Biochemist: The target is an ASCH domain protein from Jannaschia, possibly just one domain of it: MTSLQEIVDANPEAETFRFGDDAARCDAILALVRSGRKTATCEAARHYGPRGDAWPEVGRRDVALDWDGTPALMVETVAVETRRWSEMDEAFVAAQGEFRDLAHWQKVYRPYFAATGGWSDDMKIMCETFRMVEDYAGKAP

The starting binder is a nanobody, numbered sequentially along its chain: DVQLQASGGGSVQAGGSLRLSCVASQNRGSFIEVGWYRQVPGSQRERVALIVGTFTVVAGSVEGRFTISRDNAKNSIYLQMNNLKPEDSAVYYCRASAGGSYWGQGTQVTVSS

Computed backbone of the complex, before any changes:
Amino acid sequence: MTSLQEIVDANPEAETFRFGDDAARCDAILALVRSGRKTATCEAARHYGPRGDAWPEVGRRDVALDWDGTPALMVETVAVETRRWSEMDEAFVAAQGEFRDLAHWQKVYRPYFAATGGWSDDMKIMCETFRMVEDYAGKAP
Amino acid sequence: DVQLQASGGGSVQAGGSLRLSCVASQNRGSFIEVGWYRQVPGSQRERVALIVGTFTVVAGSVEGRFTISRDNAKNSIYLQMNNLKPEDSAVYYCRASAGGSYWGQGTQVTVSS
């Protein structure tokens, strides 16, 4: 079994993170990544920078965790861009794998952004494309 | 809306000890990941210690000397630093995550030889 300690020691620049905001959503999103349906994620750009989390960089590998903190996947950043809310499109939303269409994405994300720092039509959104490079649950130690 | 307030830094001679504290203004035990990071000017911030669920991770450079702990009842995160060395001098930042992540303002630790 590959421990979190071993993984972070081997990958000193890796960040750890969880998808979703509860155990059930975390499990569902991890399944989307494992099946290849999810290759993108986004977050408000205001959360990144010297006083926040590090910006994703192409080639950086990060560890997605199960809800209990067990390593689940390693993902590698393939592309990073900044879009405004008004510039979000169906192609990127489809790559996130979690939404039926742009309207569904807007219905979920607008309240989320409003509750986590504010929503505006021209707010900047970090848009990241990634690939799974290791599946720790599928590769028992 | 959640603020983390770090404290407990200061100046100490090599071999000494300090205990850092980080108090959240709100959030009653919902942080799933908590940790301490440190940064020397001109360098990238480095991970010092994390609690993730029931797991603890400690950087090799401080293994055996630093211990992270938390007290959910007090919304507090601690870093006990023993046998301090000059290379431990840095600004120490606490971080907590519960859907979003939150960072403390930092507390300076200076270890003189």

Structural biologist: All structures and binding outcomes here are computed rather than measured.

Biochemist: True or false: G53E, in the binder's CDR2, would cost it some binding.

Structural biologist: True, binding is predicted to drop. The glycine only grazes target D68, whereas glutamate rests against target D68 and R18 and forms a salt bridge with R18. Binder V52 also gains contact with target L65. These gains don't explain the loss, though placing an acid beside D68 may carry a cost.

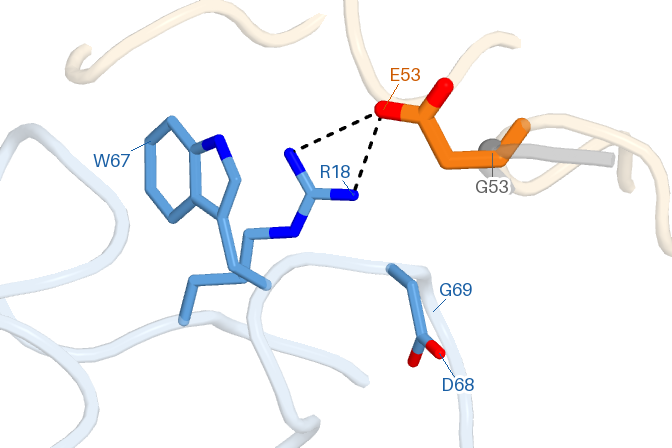
G53E near target R18, W67, D68 and G69, with the old side chain gray, the new one orange and target residues blue. Here and below, any dashes link polar atoms that lie close in one sampled model; only those that persist from model to model count as bonds in the text.

Biochemist: Tell me whether V58Y, also in CDR2, improves affinity.

Structural biologist: No, predicted affinity is steady. Both residues hydrogen-bond to target Q5 through their backbone, which probably makes the side chain secondary. The parent sequence stays.

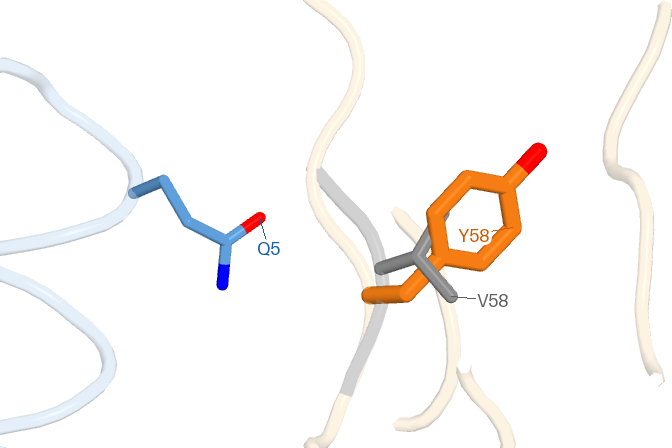
V58Y beside target Q5.

Biochemist: What would you expect from V52D in the same loop?

Structural biologist: Expect far weaker binding. Valine sits against target L4 and G69, while the aspartate mutant has no reliably modelled binding arrangement. Burying a charge against that nonpolar surface is likely costly.

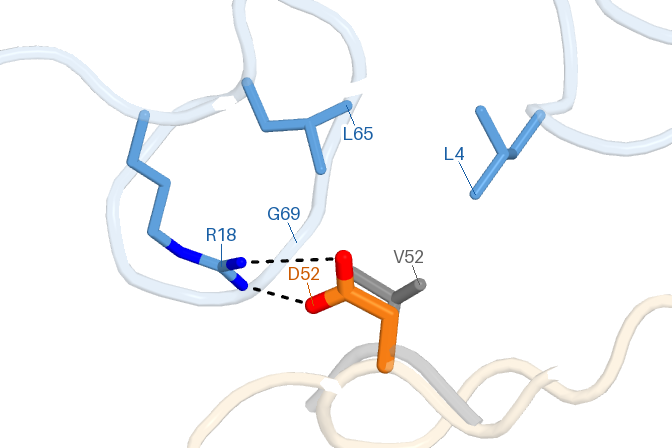
V52D with target L4, R18, L65 and G69.

Biochemist: Consider E33A in CDR1. Does it raise, lower or preserve binding?

Structural biologist: It lowers predicted binding sharply. Glutamate hydrogen-bonds to target T16, and with alanine the binder cannot be placed with confidence. The position seems to need a side chain that can reach a polar partner.

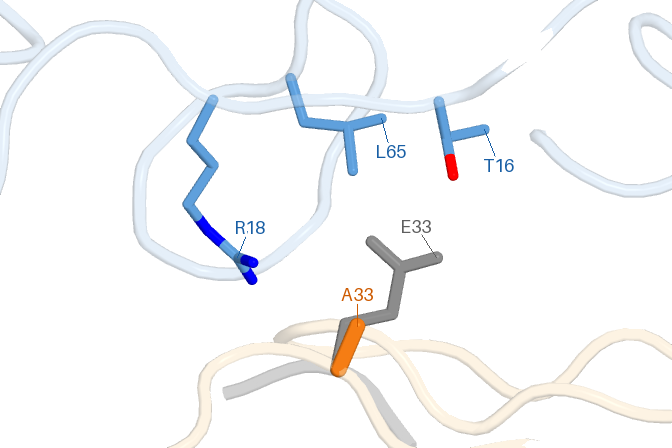
E33A laid onto the parent's pose, with target T16, R18 and L65.

Biochemist: Assuming the CDR3 mutant R95L were built, would it beat the parent sequence?

Structural biologist: Probably not; it is predicted to fall far short. Arginine forms a salt bridge with target D53, and the leucine mutant yields no dependable complex. Leucine cannot pair with an acid, which suggests that this charge pairing is an anchor.

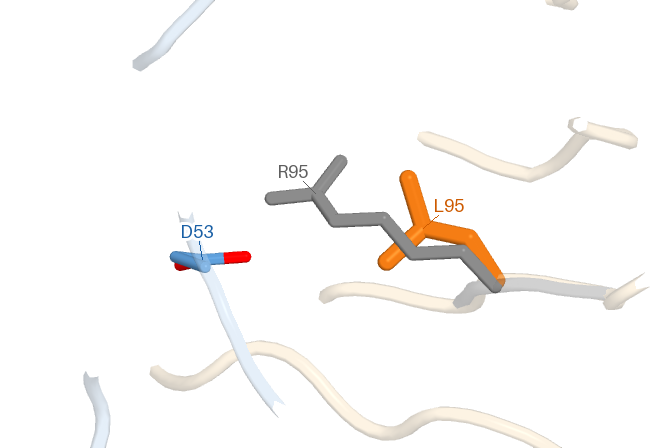
R95L laid onto the parent's pose, beside target D53.

Biochemist: True or false: T54S in CDR2 would weaken binding.

Structural biologist: False; modelled binding is retained. Either residue merely brushes target D68, so the lost methyl group probably does little. Binder V52 picks up target L65 without evident benefit, and the parent sequence stands.

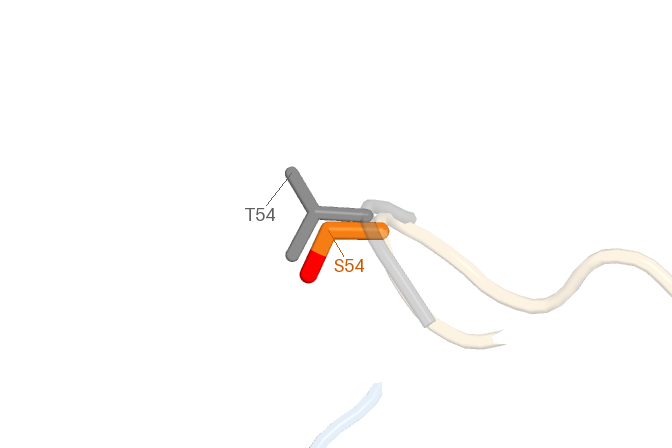
T54S, with no target residue close enough to draw.

Biochemist: Does T56I, further along CDR2, improve affinity?

Structural biologist: No, computed affinity is about the same. Threonine and isoleucine both have only glancing contact with target Q5, so the added hydrophobic surface apparently has little to cover. The replacement is not kept.

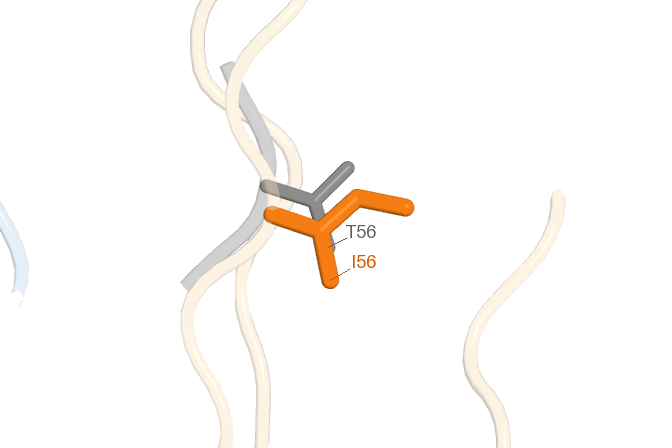
T56I, with no target residue near enough to show.

Biochemist: What would you expect if its neighbor were changed, with V57Q?

Structural biologist: Expect much weaker binding. Valine nestles against L4, Q5 and V8 on a target helix, while glutamine leaves the pose uncertain. A longer, polar side chain probably suits this largely hydrophobic patch poorly.

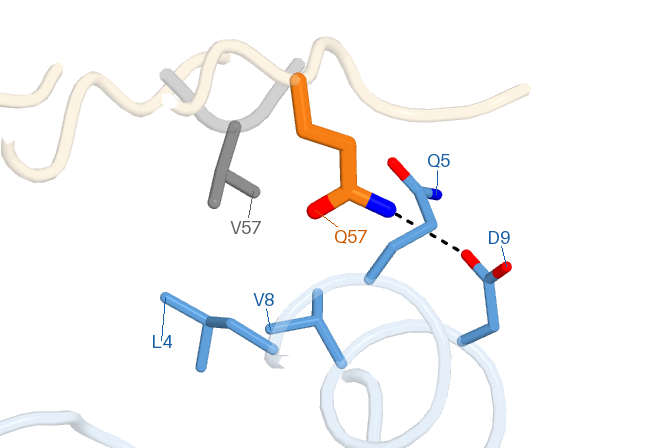
V57Q with target L4, Q5, V8 and D9.

Biochemist: Consider E33R in CDR1. Does binding rise, fall or hold?

Structural biologist: It is predicted to hold, but in a different pose. In place of glutamate's hydrogen bond to target T16, arginine forms salt bridges with target E43 and D53 and leans on H47. Those new partners may compensate, so this doesn't show that arginine fits the original site. The parent sequence keeps glutamate.

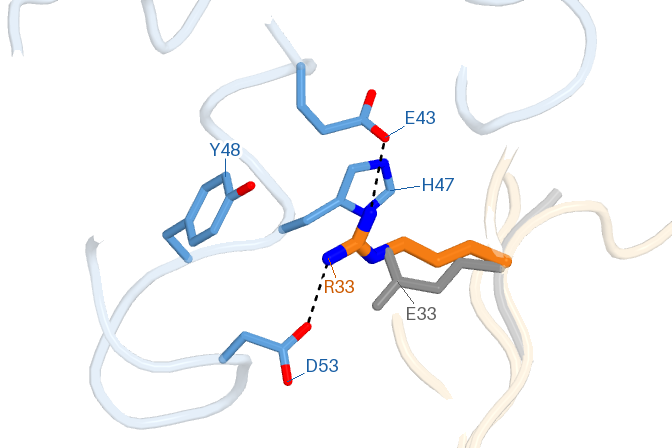
E33R, with the old binder laid onto the new pose, near target E43, H47, Y48 and D53.

Biochemist: If V57T were built in CDR2, would it outdo the parent sequence?

Structural biologist: Probably not; predicted binding is far weaker. Valine's fit against target L4, Q5 and V8 gives way to no trustworthy pose. Threonine has nearly valine's shape, with a hydroxyl replacing a methyl, so together with glutamine it points to polarity as the problem.

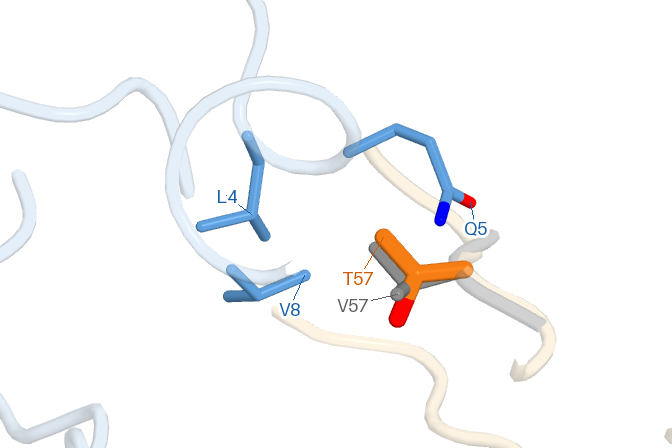
V57T laid onto the parent's pose, with target L4, Q5 and V8.

Biochemist: True or false: I32Y in CDR1 would cost the binder some binding.

Structural biologist: False; it is predicted to gain binding. Isoleucine lies against target R18. Tyrosine keeps that contact and adds a hydrogen bond to the R18 backbone, plausibly because it offers both a flat ring and a hydroxyl. This mutant becomes the parent sequence.

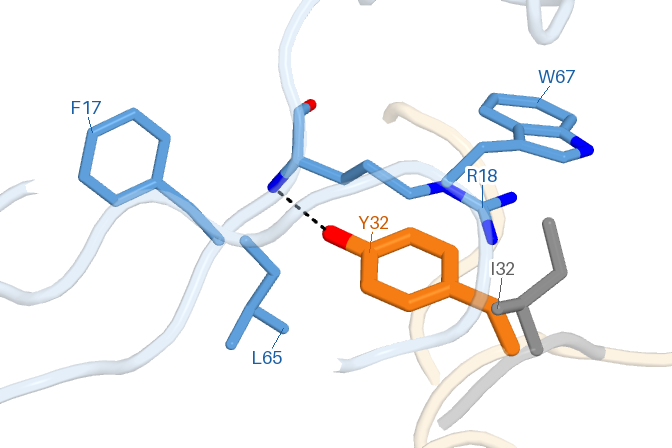
I32Y with target F17, R18, L65 and W67.

Biochemist: Tell me whether G100L in CDR3 improves affinity.

Structural biologist: Yes, predicted affinity improves. Glycine makes no consistent contact, whereas leucine settles against target E43, H47 and T116, probably covering surface that was unused. Binder framework residue R47 also gains a hydrogen bond to the backbone of target P12. G100L joins I32Y in the parent sequence.

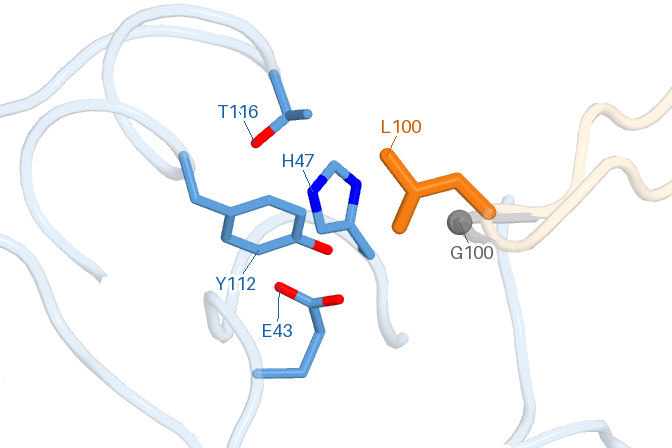
G100L with target E43, H47, Y112 and T116.

Biochemist: What would you expect from V52Y in CDR2?

Structural biologist: Expect far weaker binding. Valine here contacts target L4; tyrosine instead lies against target R18, L65 and G69 and hydrogen-bonds to R18. Meanwhile, binder R47 loses its hydrogen bonds to the backbone of target V8 and P12. The bulky ring may shift the binder, so that local gains cost contacts elsewhere.

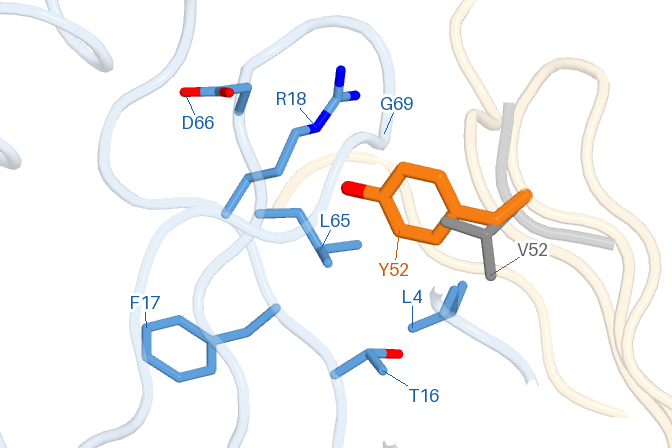
V52Y with target L4, T16, F17, R18, L65, D66 and G69.

Biochemist: Consider E33Q in CDR1. Does it raise, lower or preserve binding?

Structural biologist: It raises predicted binding. Glutamine keeps the hydrogen bond to target T16, adds one to its backbone and fits snugly against it, probably because an amide can donate as well as accept. Binder Y32 gains contact with target F17 and L65, and binder V52 with L65, although binder S101 loses its hydrogen bond to target D53. The parent sequence takes this replacement too.

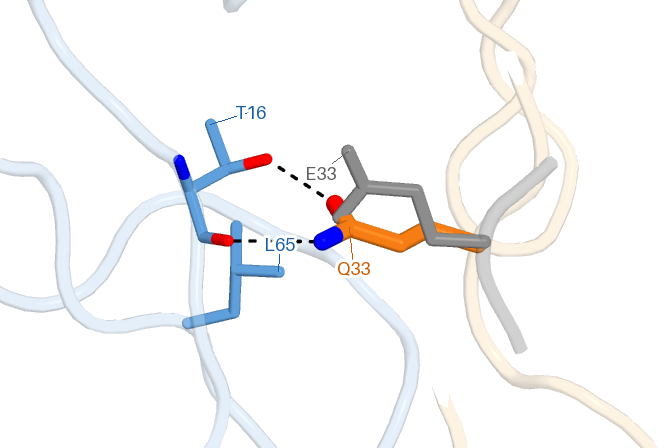
E33Q with target T16 and L65.

Biochemist: Assuming V52L were built in CDR2, would it beat that parent sequence?

Structural biologist: Probably not; it is predicted to fall well short, by a large margin. Valine touches target L4, L65 and G69, and leucine trades G69 for T16. Binder R47 loses its hydrogen bond to the backbone of target V8, and binder F55 loses contact with target T70. With aspartate and tyrosine, this suggests the site needs valine's compact shape as well as its hydrophobicity.

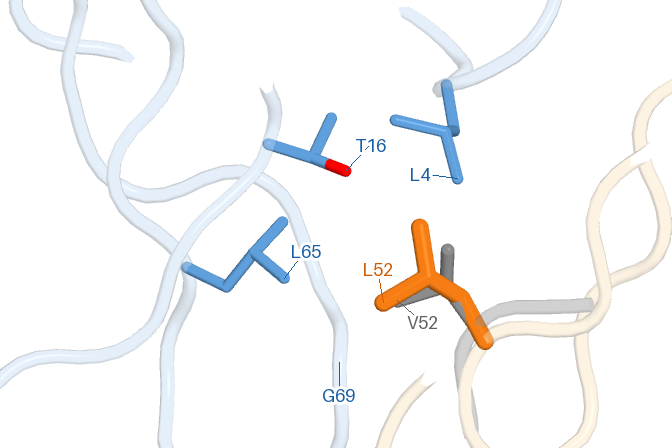
V52L with target L4, T16, L65 and G69.

Biochemist: Which design comes out best overall?

Structural biologist: I32Y+E33Q+G100L, which has a confidently modelled interface and is predicted to bind far better than the start: DVQLQASGGGSVQAGGSLRLSCVASQNRGSFYQVGWYRQVPGSQRERVALIVGTFTVVAGSVEGRFTISRDNAKNSIYLQMNNLKPEDSAVYYCRASAGLSYWGQGTQVTVSS

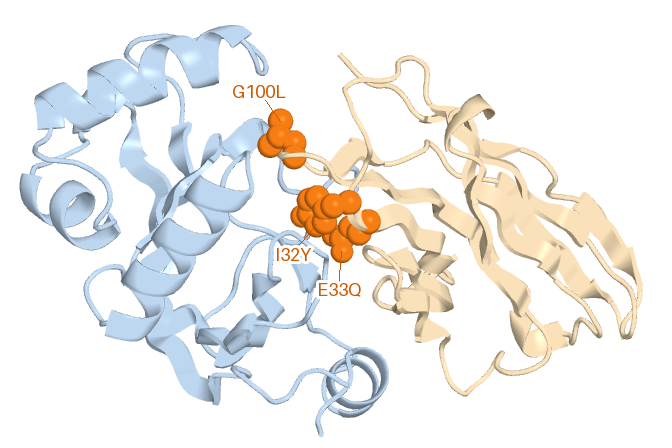
The final complex, with the target pale blue, the binder pale orange and the changed side chains as orange spheres.

Biochemist: What does this target want from a binder?

Structural biologist: The predictions favor compact, nonpolar valines at binder positions 52 and 57, against the target patch around L4. They favor tyrosine at 32 along target R18, glutamine at 33 bonding to target T16, arginine at 95 pairing with target D53 and E15, and leucine at 100 against target E43, H47 and T116.

Binder F55 and framework residues R45, R47 and W103 also contribute modelled contacts, though no replacement tests them. Binder positions 54, 56 and 58 tolerate the replacements tried, without gain.

The predictions argue against charge or extra bulk at binder position 52, polarity at 57, glutamate at 53, alanine at 33 and losing the positive charge at 95. They favor new contacts that leave those anchors in place.